Scientist: Which surface of this HicA family toxin, from a Patescibacteria bacterium's type II toxin-antitoxin system, does the antibody Fv cover?

Target: MPMLKAKDIIRVLKVFGFFEVRTKGSHIFFKHSDGRVTLVPRQGGEDIGRGLLRQILREIKITSEEFSKLL

Starting Fv: VH: EVQLVQSGAEVKKPGESLKISCKGSGYNPLKYPMGWVRQMPGKGLEWMGVIFPVSSKARYSPSFQGQVTISADKSISTAYLQWSSLKASDTAMYYCARVDVDDESTPSHNYLDVWGKGTTVTVSS VL: QSVLTQPPSASGTPGQRVTISCSGSSSNIGVSGVYWYQQLPGTAPKLFIYRNNERPSGVPDRFSGSKSGTSASLAISGLRSEDEADYYCAAQDQVSGTTVFGTGTKVTVL

Modelled complex:
Amino acid sequence: MPMLKAKDIIRVLKVFGFFEVRTKGSHIFFKHSDGRVTLVPRQGGEDIGRGLLRQILREIKITSEEFSKLL
Amino acid sequence: EVQLVQSGAEVKKPGESLKISCKGSGYNPLKYPMGWVRQMPGKGLEWMGVIFPVSSKARYSPSFQGQVTISADKSISTAYLQWSSLKASDTAMYYCARVDVDDESTPSHNYLDVWGKGTTVTVSS
Amino acid sequence: QSVLTQPPSASGTPGQRVTISCSGSSSNIGVSGVYWYQQLPGTAPKLFIYRNNERPSGVPDRFSGSKSGTSASLAISGLRSEDEADYYCAAQDQVSGTTVFGTGTKVTVL
Repeated sequence: MPMLKAKDIIRVLKVFGFFEVRTKGSHIFFKHSDGRVTLVPRQGGEDIGRGLLRQILREIKITSEEFSKLL
Repeated sequence: EVQLVQSGAEVKKPGESLKISCKGSGYNPLKYPMGWVRQMPGKGLEWMGVIFPVSSKARYSPSFQGQVTISADKSISTAYLQWSSLKASDTAMYYCARVDVDDESTPSHNYLDVWGKGTTVTVSS
Repeated sequence: QSVLTQPPSASGTPGQRVTISCSGSSSNIGVSGVYWYQQLPGTAPKLFIYRNNERPSGVPDRFSGSKSGTSASLAISGLRSEDEADYYCAAQDQVSGTTVFGTGTKVTVL
């Protein structure tokens, strides 16, 4: 699996209707109008490990298949 | 070539329903939300809302929440704007516009990179 | 709904510099990039400036944008008759996640 960047996750989140609410240190807080939230690294070029990706996908309730269709 | 093709002009009476369309082509419609913008005669641009293609959920500007329905049919790459009961004040030009994400900025932003030519809606007795 | 405030009109003679202000708040321009759309008479709007000061391909370099605090500005140097149009700023509102347009400025070339 190719390494993903924070900007890849941010783009997909925005396509699913998440929007940035605030920055918390090195992370950006994302919210959906239905109450879902997640944190993503602030630097768009930062590599995202598989563990963090799995946590983000769990928090936003999106399957890895759904996620990969939008890359 | 990315294109947004909007349905033709409409002349309606108050109380009638209406559904206008915007069909996208030349790009993957799952990757780009579709926005709707109203422009009343001689007035400025007003954001109405956006449809997010994967979830098929809309997000409305507060002024338009409950006033219109924004929807999509992913199978034919088409977004819709719909009224259940038109008013004379709905007379306007309605544009669809493709939403792109500026993911190089912090914070990231949404902007409208491609616009349809508009659908004129006239509501008169 | 919130709007960004623009002067209703601006004018100049050919060759002059015209500036258009766009005033917002801490929840929109203060935290968002600013985008500008040009609307020629009888046509759909067109993206003219993104990320405060970047130009899409085909937009002349005499158009420039800037942002400071909760305000933004579009400048047209070397004004030409084809620049006669309505200009709208836009930003994203961080509280609602929606787009907010400016009130629009009609540029007239005298």

Colleague: It covers helical Lys7, Arg11 and Lys14, a hydrophobic patch around Phe16 and Leu70, and a strand carrying Glu20. Numbering is sequential along each chain. All structures and outcomes here are computed predictions, not measurements.

Scientist: The start is our reference. Heavy-chain Glu104 salt-bridges target Lys7, and heavy-chain Ser108 hydrogen-bonds target Glu20. Would Glu104Asp+Ser108Val make a stronger or weaker candidate?

Colleague: Neither; predicted binding seems equivalent. Valine packs against Glu20, and new contacts elsewhere may offset the lost polar bonds. The reference stays.

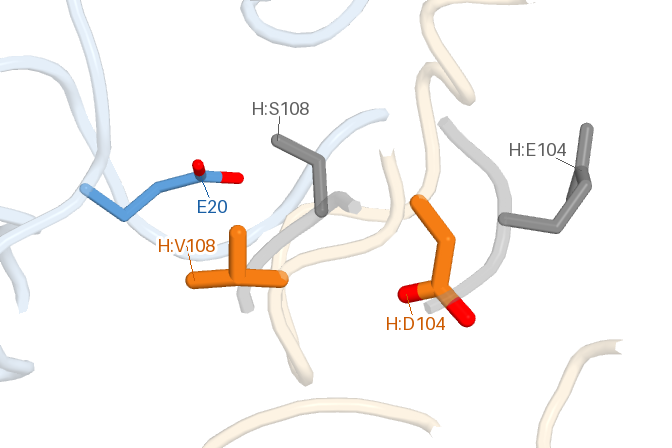
Heavy-chain Glu104Asp+Ser108Val near target Glu20, overlaid with old side chains gray, new ones orange and target residues blue. These views use one predicted model apiece and draw its polar contacts as dashes; some don't hold up in repeat predictions, and the text doesn't count them.

Scientist: Heavy-chain Pro107 rests against target Glu20, and heavy-chain Asn110 hydrogen-bonds target Lys14. Is Pro107Asn+Asn110Trp favourable or unfavourable?

Colleague: It looks neutral in the prediction and isn't kept. Both new residues only graze the target, though a backbone bond from heavy-chain Asp102 to Lys14 may compensate.

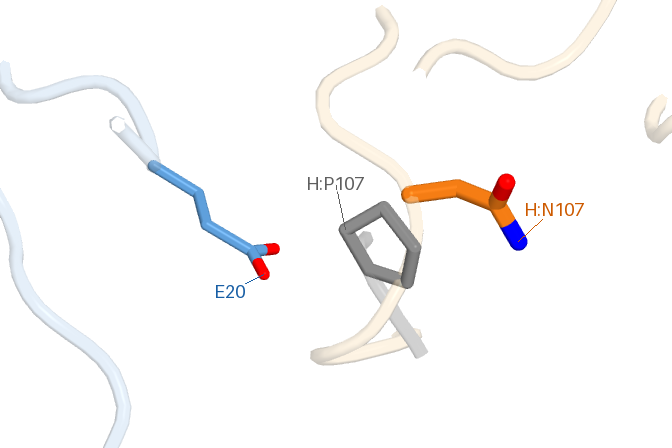
Heavy-chain Pro107Asn beside target Glu20.

Scientist: Heavy-chain Lys31 contacts target Leu70 and bonds Leu71's backbone, heavy-chain Phe52 covers target Phe16 and Gly17, and light-chain Gly97 grazes target Phe19. Which way does affinity move with Lys31Asp+Phe52Leu+Gly97Arg?

Colleague: Downward, as modelled. No reliable pose emerges, so contacts can't identify the cause.

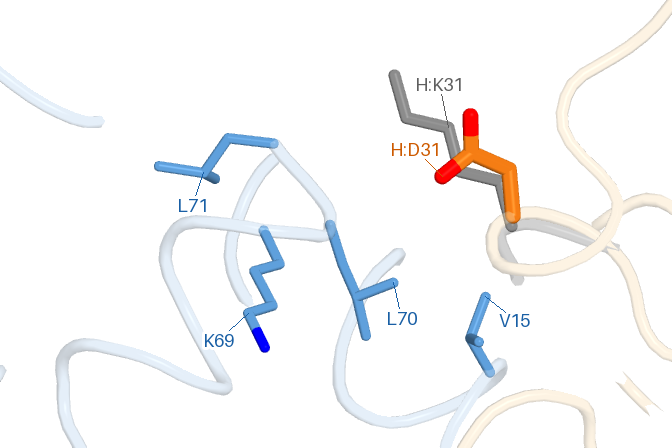
Heavy-chain Lys31Asp on the earlier pose, near target Leu70 and Leu71.

Scientist: Light-chain Ser96 also skims target Phe19. Is heavy-chain Phe52Leu + light-chain Ser96Trp predicted to bind more strongly?

Colleague: No, it appears weaker, with an uncertain pose. Leucine may cover target Phe16 and Gly17 less well than a flat ring.

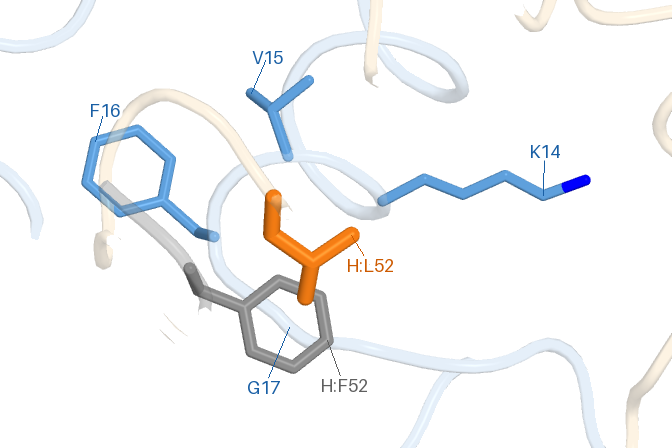
Heavy-chain Phe52Leu beside target Phe16 and Gly17.

Scientist: Light-chain Gln94 touches target Val21 and bonds its backbone. Would heavy-chain Lys31Asp + light-chain Gln94Arg be stronger or weaker?

Colleague: Weaker, the prediction suggests, without a dependable pose. An acid might be unwelcome near the target's terminal carboxylate at Leu71.

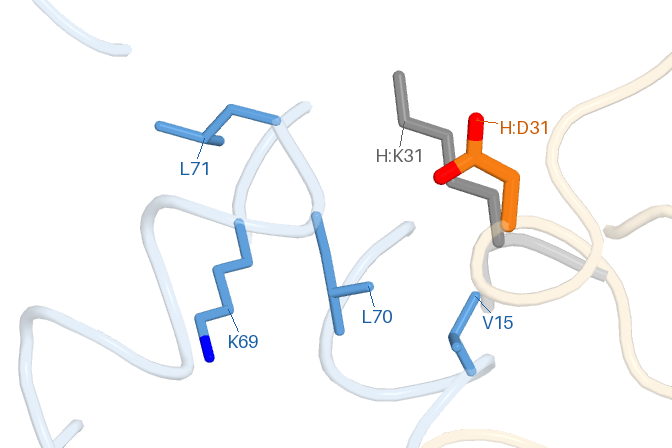
Heavy-chain Lys31Asp on the earlier pose, near target Lys69, Leu70 and Leu71.

Scientist: Is heavy-chain Phe52Leu+Pro107Asn, replacing the rings against target Phe16 and Glu20, favourable?

Colleague: Unfavourable, as computed, and the pose is unsettled. Pro107Asn was tolerated in an earlier pairing, so suspicion falls on Phe52Leu.

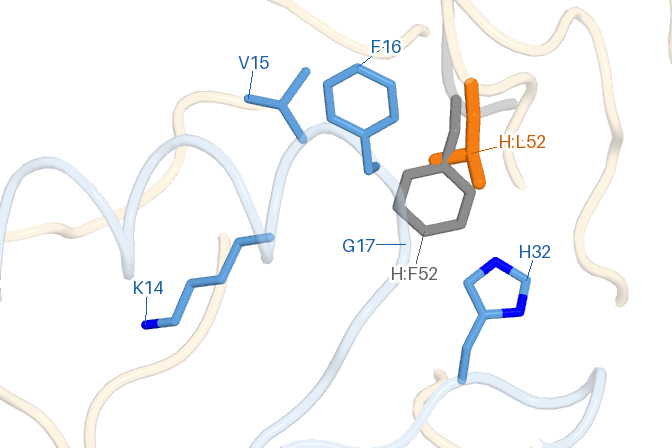
Heavy-chain Phe52Leu near target Val15, Phe16 and Gly17.

Scientist: Heavy-chain His109 hardly reaches target Lys14. Where does affinity go with heavy-chain His109Ser + light-chain Gln94Arg, which also changes target Val21's partner?

Colleague: Upward, in the prediction, making this the reference. Serine remains marginal, while arginine still meets Val21 and salt-bridges target Glu20. That pairing plausibly outweighs repulsion from nearby Lys14, though neither replacement is isolated.

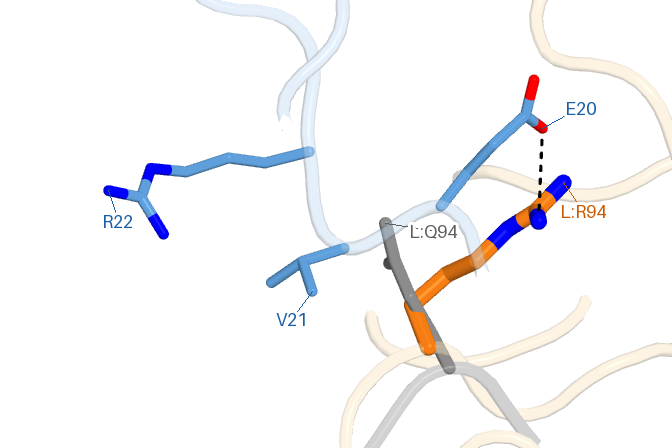
Light-chain Gln94Arg beside target Glu20, Val21 and Arg22.

Scientist: Heavy-chain Ser55 brushes target Phe16; heavy-chain Val101 lies against target Arg11 and Lys14, its backbone bonding Arg11. Is Ser55Arg+Val101Pro predicted to bind more strongly?

Colleague: Yes, apparently, and it becomes the reference. Arginine salt-bridges target Glu66 and bonds the backbone of target Lys61, despite target Arg36 nearby. Proline keeps the packing but loses the Arg11 bond. Added polar reach and a stiffer loop may both help.

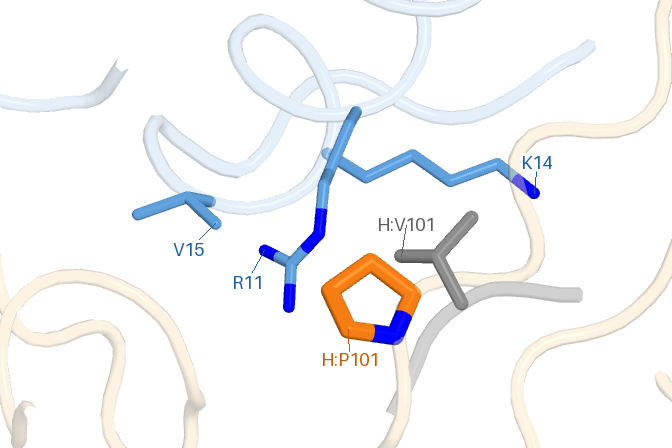
Heavy-chain Val101Pro beside target Arg11, Lys14 and Val15.

Scientist: Heavy-chain Val54 contacts target Phe16 and Leu70, heavy-chain Pro107 now only skims target Glu20 and Thr23, and heavy-chain Asn110 bonds target Lys14. Would Val54Ala+Pro107Leu+Asn110Leu be stronger or weaker?

Colleague: Far weaker, by prediction. Alanine meets target Val15 and Phe16, but neither leucine engages well. Lys14 loses its bonds to heavy-chain positions 102 and 110, suggesting a disturbed CDR-H3 loop.

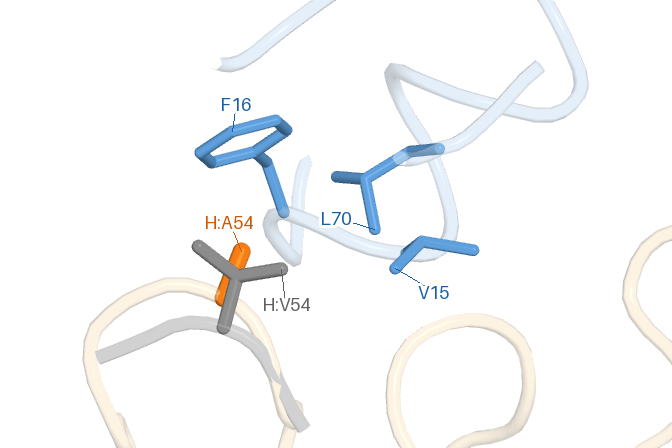
Heavy-chain Val54Ala among target Val15, Phe16 and Leu70.

Scientist: Heavy-chain Asn28 has no steady partner, while heavy-chain Ser108 bonds target Lys14 and, through its backbone, target Glu20. Is Asn28Arg+Ser108Pro favourable or unfavourable?

Colleague: Unfavourable, as modelled. Arginine gains a bond to target Lys69's backbone, but proline merely rests on Lys14. Lacking both hydroxyl and backbone NH, it probably suits this polar spot poorly.

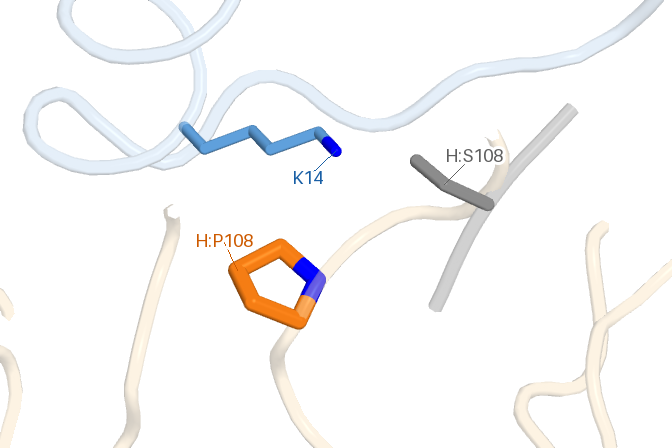
Heavy-chain Ser108Pro near target Lys14, with the old binder overlaid.

Scientist: Heavy-chain Leu30 grazes target Val15 and Leu70, and heavy-chain Phe52 now covers only target Gly17. Which way does Leu30Thr+Phe52Leu move affinity?

Colleague: Sharply downward, in the prediction. Without a trustworthy pose, poorer hydrophobic coverage is only a guess.

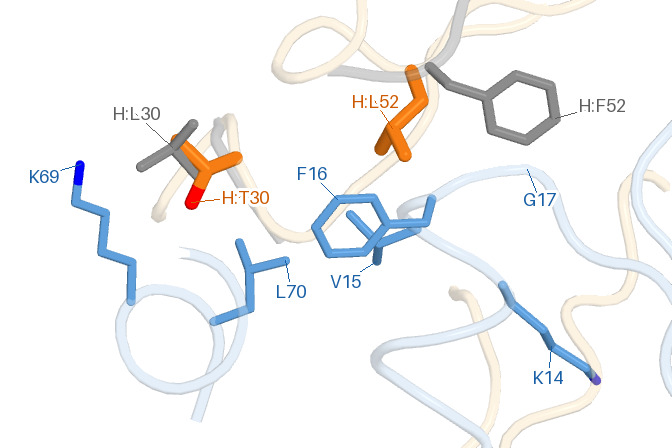
Heavy-chain Leu30Thr+Phe52Leu on the earlier pose, near target Val15, Gly17 and Leu70.

Scientist: Heavy-chain Tyr32 hydrogen-bonds target Arg11. Is heavy-chain Tyr32Asp+Phe52Asp, which also replaces the ring over target Gly17, predicted to bind more strongly?

Colleague: No, it appears far weaker and can't be placed reliably. Burying a carboxylate against that nonpolar patch is probably costly.

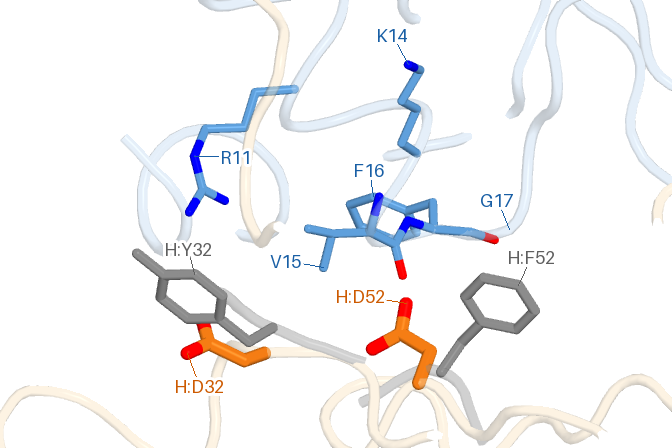
Heavy-chain Tyr32Asp+Phe52Asp on the earlier pose, near target Arg11, Phe16 and Gly17.

Scientist: Heavy-chain Val54 still meets target Phe16 and Leu70, and light-chain Ser96 skims target Phe19. Would Val54Pro+Ser96Asn be stronger or weaker?

Colleague: Stronger, the prediction suggests, so it is the new reference. Proline sits on target Val15 and Phe16; heavy-chain Phe52 now reaches both, and heavy-chain Arg55 reaches Phe16. Asparagine stays peripheral, so tighter packing is a plausible explanation, though the replacements aren't separated.

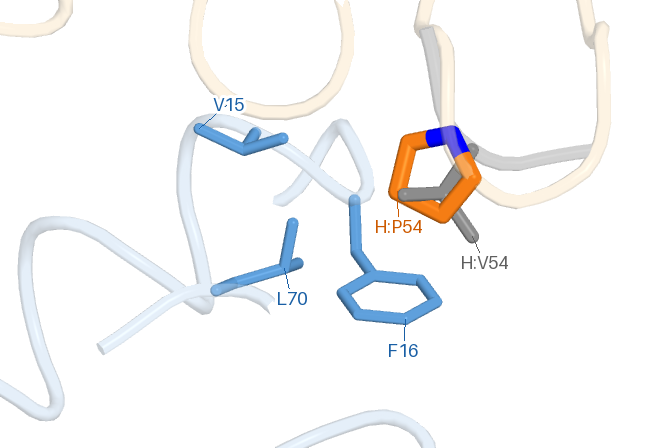
Heavy-chain Val54Pro among target Val15, Phe16 and Leu70.

Scientist: Is heavy-chain Phe52Met+Pro54Tyr, changing two of those partners of target Val15 and Phe16, favourable?

Colleague: Strongly unfavourable, as computed. Methionine retains only target Gly17, and tyrosine only Phe16. Neighbouring contacts with target Arg11 and Leu70 also disappear, suggesting that shape matters beyond hydrophobicity.

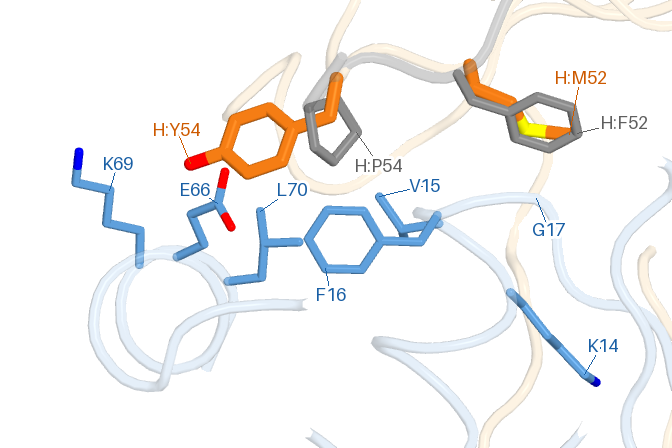
Heavy-chain Phe52Met+Pro54Tyr near target Val15, Phe16 and Gly17.

Scientist: Heavy-chain Lys31 holds target Leu70 and Leu71, and heavy-chain Ser108 bonds target Lys14 and Glu20. Where does Lys31Glu+Ser108Pro take affinity?

Colleague: Far downward, by prediction, with no settled pose. An acid at the first position and proline at the second have each accompanied earlier losses, so both may contribute.

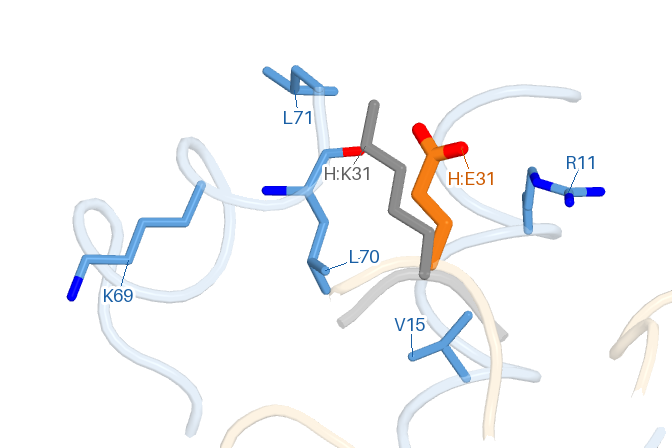
Heavy-chain Lys31Glu near target Leu70 and Leu71.

Scientist: Heavy-chain Tyr32 bonds target Arg11, heavy-chain Arg55 pairs with target Glu66, and heavy-chain Pro101 lies across target Arg11, Lys14 and Val15. Is Tyr32Asn+Arg55Ser+Pro101Arg predicted to bind more strongly?

Colleague: No, it appears much weaker, and its pose is doubtful. This trial removes a salt-bridge partner and puts positive charge by a basic helix; either could hurt.

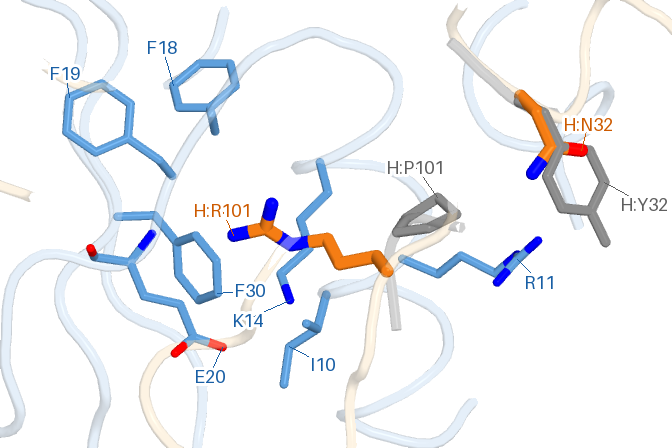
Heavy-chain Tyr32Asn+Pro101Arg on the earlier pose, near target Arg11 and Lys14.

Scientist: Heavy-chain Asn28 remains unpartnered, heavy-chain Lys31 holds target Leu70 and Leu71, and heavy-chain Asp103 leans on target Lys7 and Arg11. Would Asn28Arg+Lys31Asn+Asp103Pro be stronger or weaker?

Colleague: Stronger, as modelled, and it becomes the reference. Arginine bonds target Lys69's backbone, and proline adds target Ile10 to the existing packing. Asparagine makes little contact and heavy-chain Tyr32 loses its Arg11 bond, but heavy-chain Leu30 settles against target Lys69 and Leu70. Broader packing may outweigh those losses.

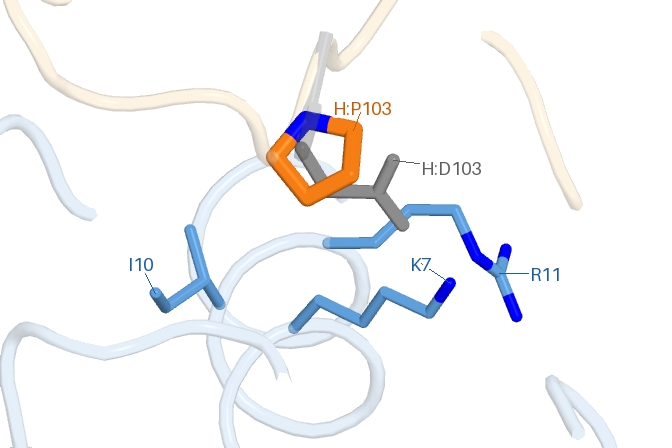
Heavy-chain Asp103Pro beside target Lys7, Ile10 and Arg11.

Scientist: Which design is best overall?

Colleague: This reference, predicted to bind far better than the start. It carries heavy-chain Asn28Arg+Lys31Asn+Val54Pro+Ser55Arg+Val101Pro+Asp103Pro+His109Ser and light-chain Gln94Arg+Ser96Asn.

Final Fv: VH: EVQLVQSGAEVKKPGESLKISCKGSGYRPLNYPMGWVRQMPGKGLEWMGVIFPPRSKARYSPSFQGQVTISADKSISTAYLQWSSLKASDTAMYYCARVDPDPESTPSSNYLDVWGKGTTVTVSS VL: QSVLTQPPSASGTPGQRVTISCSGSSSNIGVSGVYWYQQLPGTAPKLFIYRNNERPSGVPDRFSGSKSGTSASLAISGLRSEDEADYYCAAQDRVNGTTVFGTGTKVTVL

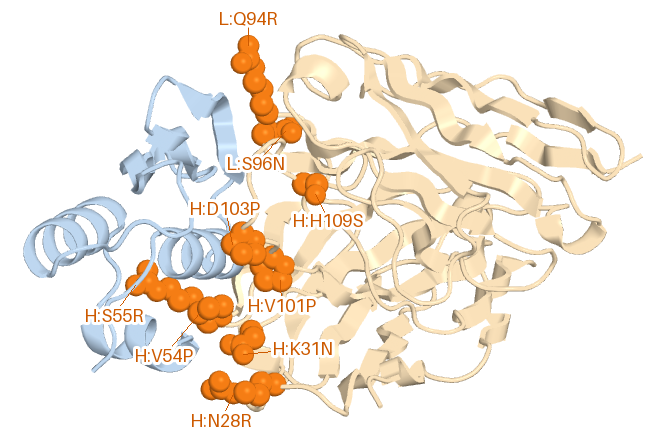
The final complex, with target pale blue, binder pale orange and changed side chains as orange spheres.

Scientist: What does this target want from a binder?

Colleague: The predictions favour an aromatic ring at heavy-chain 52 and compact proline at 54, covering target Val15, Phe16 and Gly17. Along the basic helix, they favour prolines at heavy-chain 101 and 103 against target Arg11, with loop backbone bonds to target Lys14. Heavy-chain Ser108 links target Lys14 and Glu20, although valine seems tolerated.

Around the rim, they favour arginines: heavy-chain 55 reaching target Glu66, heavy-chain 28 reaching target Lys69's backbone, and light-chain 94 against target Val21. That last arginine ends up near target Arg22 without its earlier salt bridge, so charge alone may not explain its role.

They disfavour replacing heavy-chain Phe52, or putting an acid at heavy-chain 31 or proline at heavy-chain 108. Every trial combines replacements, so these individual preferences remain inferences.